# Nanobody substitutions at a strand and loop surface of a Streptomyces transferase

The nanobody covers a largely hydrophobic surface of a Streptomyces transferase, formed by an exposed strand and a neighbouring loop. All structures and binding effects described here come from computation and await testing at the bench.

Target sequence: MTTLARPTAPLRADCIADTAGGLTFDVTVDARGGAAHLVLRRREGHQEVFLPLTPGTGGRLRAALPSSVLLPEGCWDAYARVADDEWRLMPGVMDLRAADGRVPYETRHGNLSLRCGPAG

Starting nanobody: EVQLVESGGGVVQPGRSLRLSCAASGFTINDYSIHWVRQAPGKGLEWIGNIILGDILVYNPSLKSLVTISRDDSTNTLYLQMNSLRAEDTAIYYCARGLVLVAGSIGNIDYWGKGTLVTVSS

Computed backbone of the complex, before any changes:
């Protein structure tokens, strides 16, 4: 399968906590001919959660993780996926308000992940 | 009266594709977590995946290359697309409504469909 050339610069996602404890992600990615998702992949157990990336403001795509959706405990790595192509995301702006139980962070390798506490 | 009705099962040859439907009534699928689960002959339940609030998709890692979950809001219907079917995919396939919105696992189920049988046989 042939896709567009991958970006040579890191792909970044801004991650903003809302007042209800939900998270939004804003990403610039070329969504050629396919559905785009923000993928959260659990480091242990390898579950994948696909959050749809939809047009947001400023020509960027947005995904949301509502506070009502529970994630199992652990570290979750963030990726953008379009069709069969996937990019490990690095953090852009992180605006963390009382994000109880799931905290975006920069890994030692400069990548965007979430640390989630015990599921309710 | 909450109901979940699966359809689309039948006999298919190995390597073929099949799309199952789960028609929901008595509630709006986009407000809940709806699961696909299967049970092969002589085996326990195997969770396939779920869709949460109509948009968030979660798959069993061992099956994610074989299945796609989608929905149609106008008919309040959930779909399970299965590709490259094998004899081991023979099972009764169920949709089920979860009481909690949990990613990556089956939560407490409050309603089950009756199931639809898929037989993969040459």
């Amino acid at each position: 399968m042939t896709t567009l050339a991958r970006p040579t610069a890191p792909l970044r996602a801004d991650c903003i906590a809302d007042t209800a404890g939900g998270l939004t992600f804003d990403v610039t990615v070329d969504a050629r001919g396919g559905a785009a998702h923000l993928v959260l992949r659990r480091r242990e157990g390898h579950q994948e959660v696909f959050l749809p990336l939809t047009p947001g403001t400023g020509g960027r795509l947005r995904a949301a993780l509502p506070s009502s959706v529970l994630l199992p405990e652990g570290c979750w790595d963030a990726y953008a996926r379009v069709a069969d192509d996937e990019w490990r995301l690095m953090p852009g702006v992180m605006d963390l308000r009382a994000a109880d139980g799931r905290v975006p962070y920069e890994t030692r390798h400069g990548n965007l992940s979430l640390r989630c506490g015990p599921a309710g | 009266e909450v109901q979940l009705v699966e359809s689309g099962g039948g006999v298919v040859q190995p390597g073929r594709s099949l799309r199952l439907s789960c028609a929901a009534s008595g509630f709006t699928i986009n407000d809940y977590s709806i699961h696909w689960v299967r049970q092969a002959p002589g085996k326990g339940l195997e969770w396939i995946g779920n869709i949460i609030l109509g948009d968030i998709l979660v798959y069993n890692p061992s099956l994610k290359s074989l299945v796609t979950i989608s929905r149609d809001d106008s008919t309040n219907t959930l779909y399970l697309q299965m590709n490259s079917l094998r004899a081991e995919d023979t099972a009764i396939y169920y949709c089920a409504r979860g009481l909690v919105l949990v990613a990556g696992s089956i939560g407490n189920i409050d309603y089950w469909g009756k199931g639809t049988l898929v037989t993969v046989s040459s």

Numbering is sequential along each chain and follows no antibody scheme. In the binder's CDR2, L57 forms a backbone hydrogen bond with F50 of the target strand, flanked by side-chain packing. In CDR3, L101 and A103 bond to the backbone of L70 in the target loop. Framework K64 forms a salt bridge with target E48. Each round modifies, and is compared with, the best design so far, called the template.

## 1. D55E/L101I/A103S

D55E/L101I/A103S scores below the starting design. In the template, binder D55 rests on target P52 and L101 on target S68, while L101 and A103 hold the loop backbone. The variant cannot be placed reliably on the target, so the effects of the longer acid, the β-branched isoleucine and the polar serine remain unresolved.

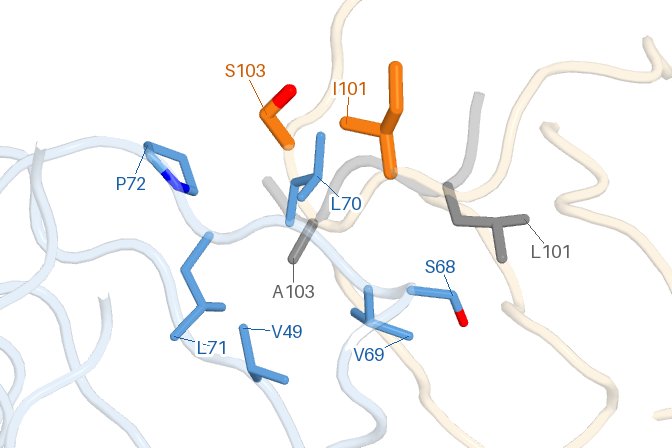
Binder L101I and A103S near target S68, V69, L70 and L71, with old side chains gray, new ones orange and target residues blue. Dashes in these pictures mark polar contacts in a single prediction; the text follows the consensus of the predictions, so the two can differ.

## 2. L101M

The L101M variant is expected to be a stronger binder and becomes the template. Methionine gives up leucine's packing against target S68 but keeps the backbone bond to L70, and binder V102 gains contact with target P72. The flexible, unbranched side chain may let CDR3 settle more comfortably along the loop.

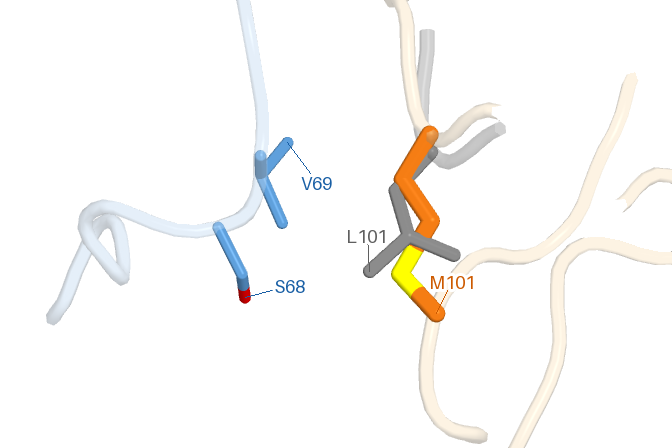
Binder L101M beside target S68 and V69.

## 3. M101L/V102I/G104H

With M101L/V102I/G104H, the design scores far below the template. The restored leucine lies against target S68 and V69, and histidine reaches target P72, where glycine only grazed Q47. Binder residue 102, however, loses P72 and most of its contact with L70, suggesting that the added bulk disturbs the fit of CDR3.

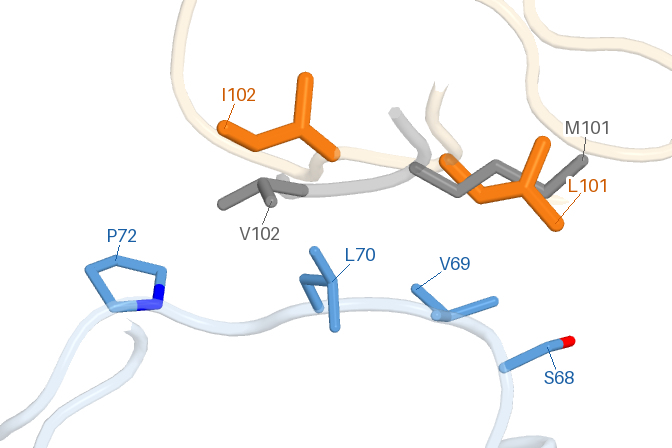
Binder M101L and V102I with target S68, V69, L70 and P72.

## 4. L57I/M101L/V102I

L57I/M101L/V102I is expected to give a weaker binder. The backbone bonds survive and L101 regains target S68, but binder residue 57 stops packing against F50, residue 102 loses P72, and binder I56 leaves P66. Poorer packing in both CDRs is a plausible cause, although no substitution can be singled out.

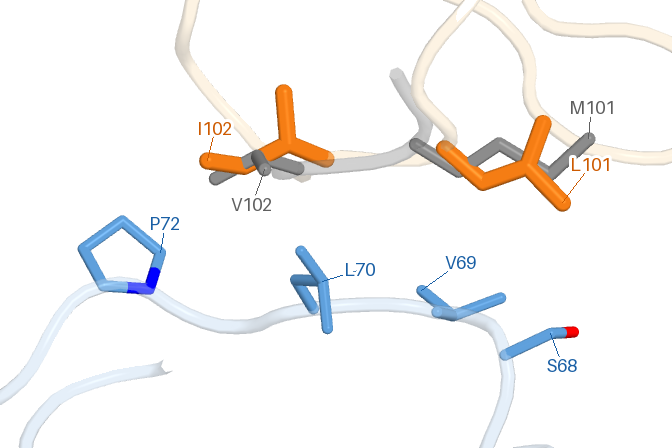
Binder M101L and V102I against target S68, V69, L70 and P72.

## 5. G104H

On its own, G104H scores far below the template. The slight contact of glycine with target Q47 gives way to histidine packing against P72, while binder V102 loses both L70 and P72. In this setting the ring appears to displace the valine from the target loop.

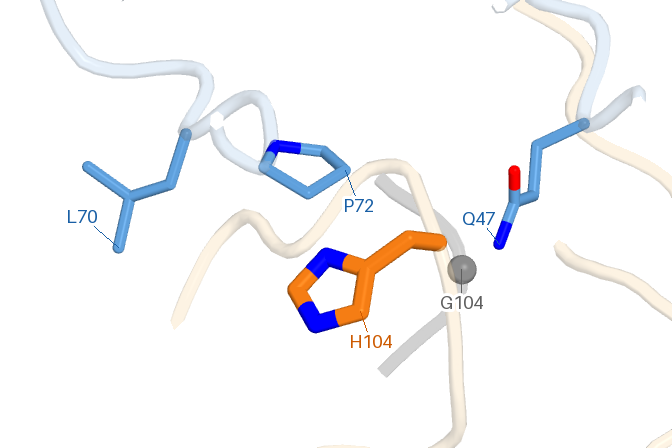
Binder G104H among target Q47, L70 and P72.

## 6. Y59F/A103R/G104S

A much weaker binder is expected from Y59F/A103R/G104S. In the template, Y59 lies against target F50, A103 bonds to L70 and G104 brushes Q47. No dependable binding geometry emerges for the variant. A long, charged arginine may suit this hydrophobic loop poorly, but the lost tyrosine hydroxyl or glycine flexibility could also matter.

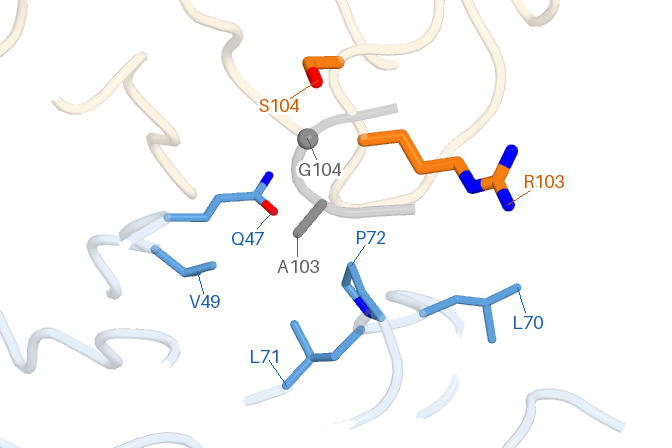
Binder A103R and G104S near target Q47, V49, L70, L71 and P72.

## 7. V102I

V102I alone scores below the template. Valine contacts both target L70 and P72, whereas isoleucine retains only L70. In this CDR3 arrangement, the extra carbon seems to compromise an existing fit.

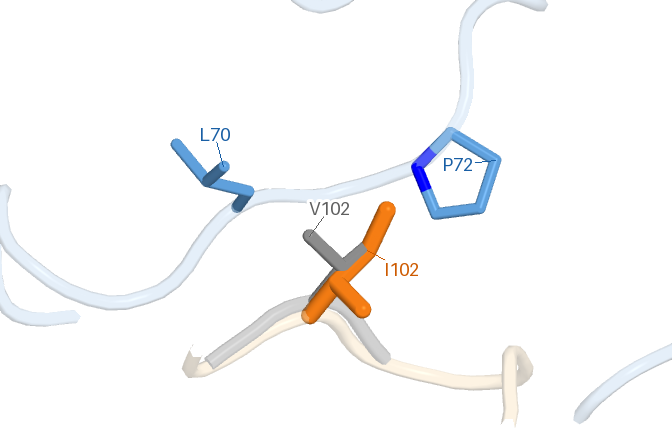
Binder V102I beside target L70 and P72.

## 8. L57I

The L57I variant is expected to be a much weaker binder. It keeps the backbone bond to target F50 but loses packing against that residue, and binder V102 loses target P72. Branching nearer the backbone probably covers the aromatic ring less well. The contacts do not explain why the penalty is larger than in round 4, which includes this substitution.

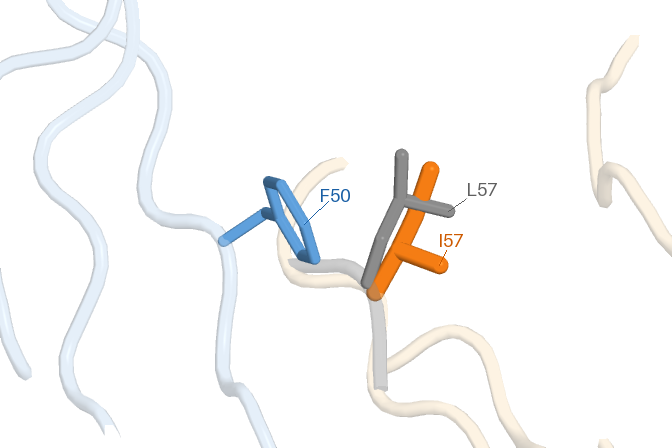
Binder L57I next to target F50.

## 9. I56Y

I56Y scores far below the template. This CDR2 isoleucine spans target L51 on the strand and P66 on the loop. The variant has no reliably modelled complex, but a rigid phenol ring may be too large for that junction.

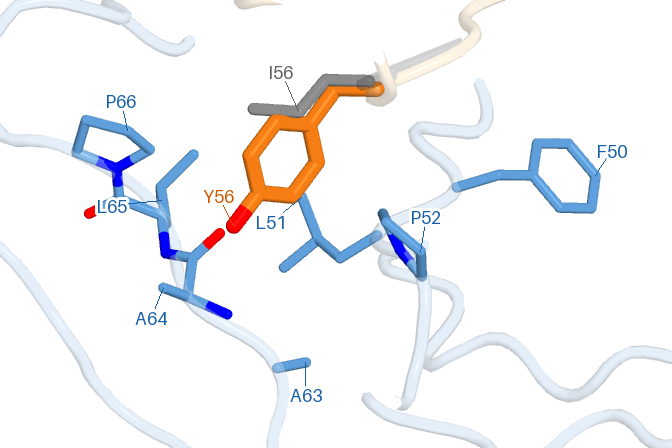
Binder I56Y, overlaid on the earlier design's pose, near target L51, P52, A64 and P66.

## 10. D55L

D55L is expected to make a much weaker binder. Leucine rests on target P52 just as aspartate does, while over in CDR3, V102 loses target P72. Greater hydrophobicity brings no new contact, and the local packing does not account for the size of the drop.

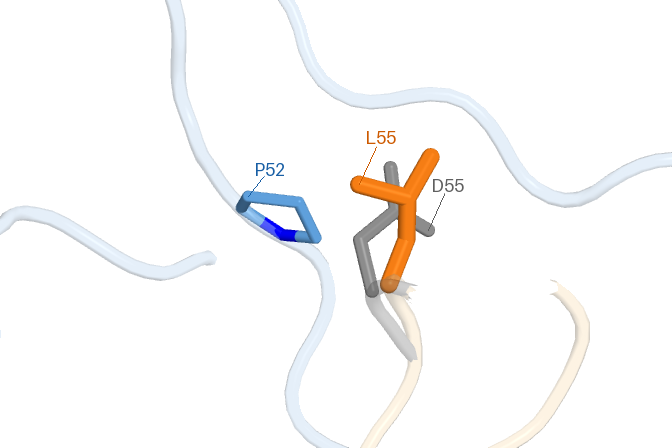
Binder D55L against target P52.

## 11. V58T/V100L/G104H

V58T/V100L/G104H scores above the template and replaces it. Threonine, similar in shape to valine, preserves packing against target V49, and binder residue 100 has no persistent target contact before or after. Where glycine only skimmed target Q47, H104 packs against Q47 and E48 and hydrogen bonds to the E48 backbone. Binder V102 loses target P72.

Histidine thus engages the polar start of the strand, whereas in rounds 3 and 5 it sits on P72. The accompanying substitutions may permit this orientation, but the gain can only be assigned to the combination.

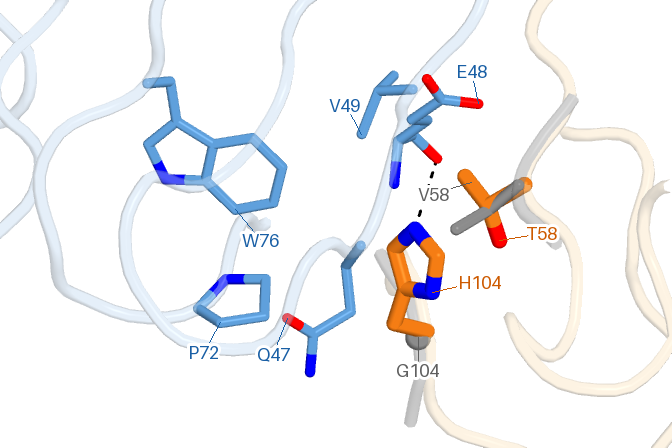
Binder V58T and G104H with target Q47, E48, V49, P72 and W76.

## 12. I52L

I52L scores about level with the template and is not carried forward. The CDR2 isoleucine packs against target V69, which leucine only just reaches. Close packing here seems to contribute little.

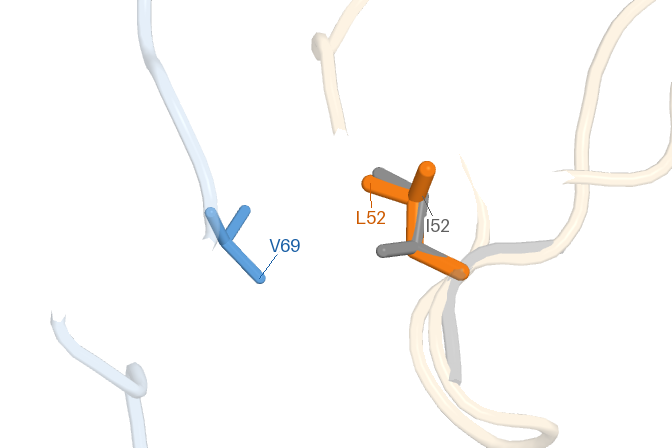
Binder I52L beside target V69.

## 13. Y59K

With Y59K, the nanobody is expected to be a much weaker binder. The template's tyrosine lies against target F50, and the variant finds no convincing placement. A flexible, charged lysine is probably a poor replacement for that broad aromatic surface.

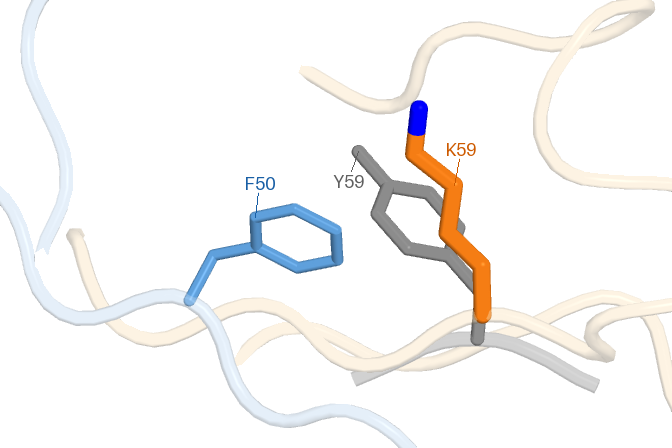
Binder Y59K near target F50.

## 14. V102I

V102I, applied to the current template, scores above it and is carried forward. Valine by now makes only marginal contact with target L70, and isoleucine restores the packing. Unlike in round 7, there is no P72 contact to lose, so the extra carbon may simply fill a gap left after round 11.

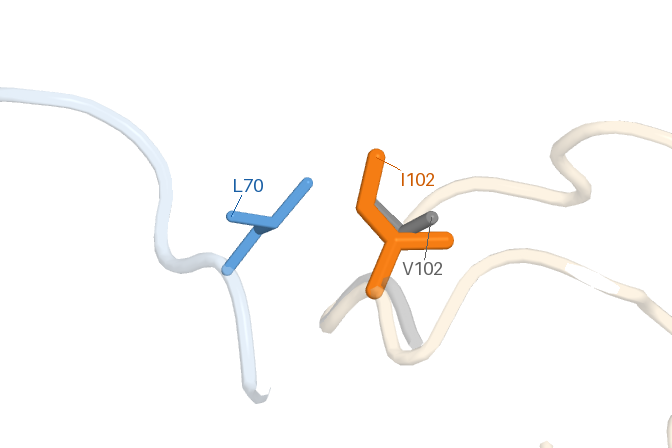
Binder V102I against target L70.

## 15. L53Q/I56Y/L57W

The L53Q/I56Y/L57W variant scores far below the template. The original CDR2 side chains cover target P66, L51 and F50, respectively, and no trustworthy complex is obtained once they become a polar amide and two large aromatics. I56Y is already unfavorable alone in round 9, while the contributions of the others are unknown.

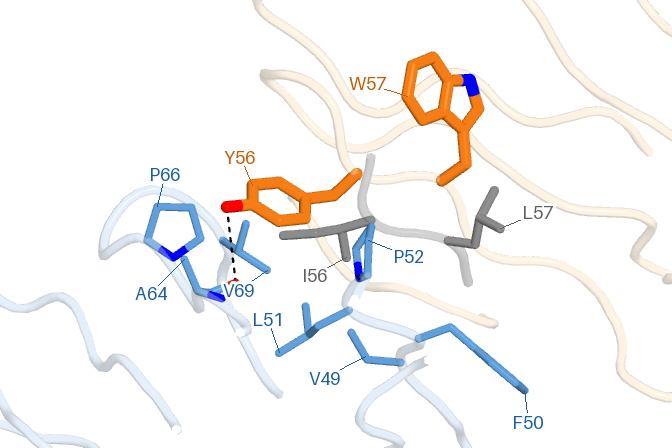
Binder I56Y and L57W near target F50, L51, P52 and P66.

## 16. Y59L

Y59L is expected to yield a much weaker binder. Leucine loses tyrosine's packing against target F50 and merely grazes E48, and framework P61 loses target H46. Together with round 13, this suggests that the position needs an aromatic ring's reach and shape, and that hydrophobicity alone is insufficient.

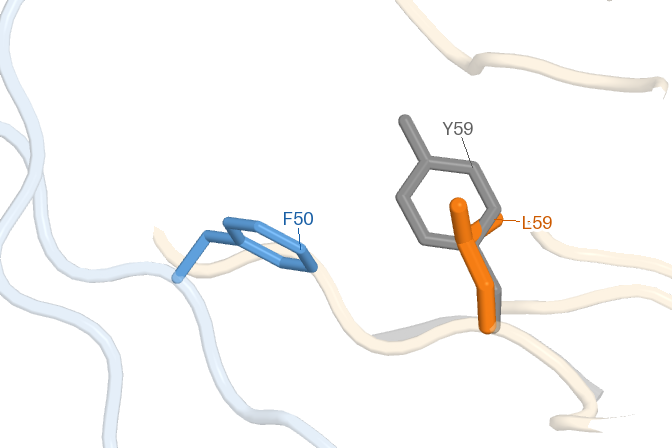
Binder Y59L beside target F50.

## Final design and target preferences

The best design is the template from round 14, V58T/V100L/L101M/V102I/G104H. It scores far above the starting nanobody, and its interface is predicted with confidence.

Final nanobody: EVQLVESGGGVVQPGRSLRLSCAASGFTINDYSIHWVRQAPGKGLEWIGNIILGDILTYNPSLKSLVTISRDDSTNTLYLQMNSLRAEDTAIYYCARGLLMIAHSIGNIDYWGKGTLVTVSS

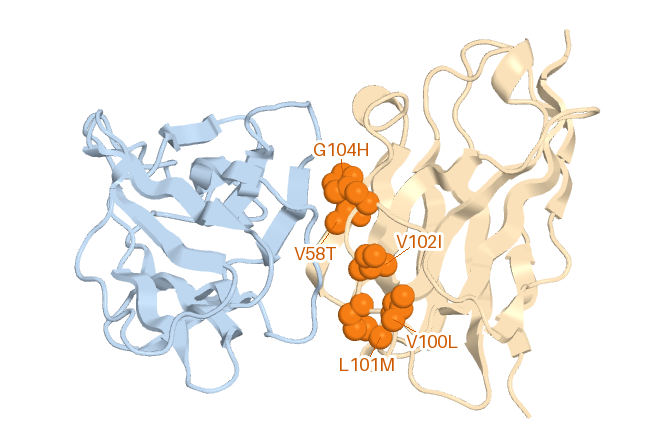
The final complex, with the target pale blue, the binder pale orange and side chains that differ from the start as orange spheres.

The predictions favor a binder that hydrogen bonds to the target backbone at F50 and L70, through binder residues 57, 101 and 103, and surrounds those bonds with closely fitting side chains. In CDR2, they favor leucine at 57 and tyrosine at 59 against target F50, a compact aliphatic residue at 56 against L51, and aspartate at 55 beside P52. Binder position 52 accepts either isoleucine or leucine, and framework K64 retains its salt bridge to target E48.

In CDR3, the predictions favor methionine at 101, with alanine retained at 103. Histidine at 104 is favored alongside T58 and L100, where it reaches target Q47 and E48, and isoleucine at 102 outperforms valine only in that background. They argue against β-branching at binder position 57, a bulky aromatic at 56, leucine at 55, lysine or leucine at 59, and a histidine at 104 that turns toward target P72.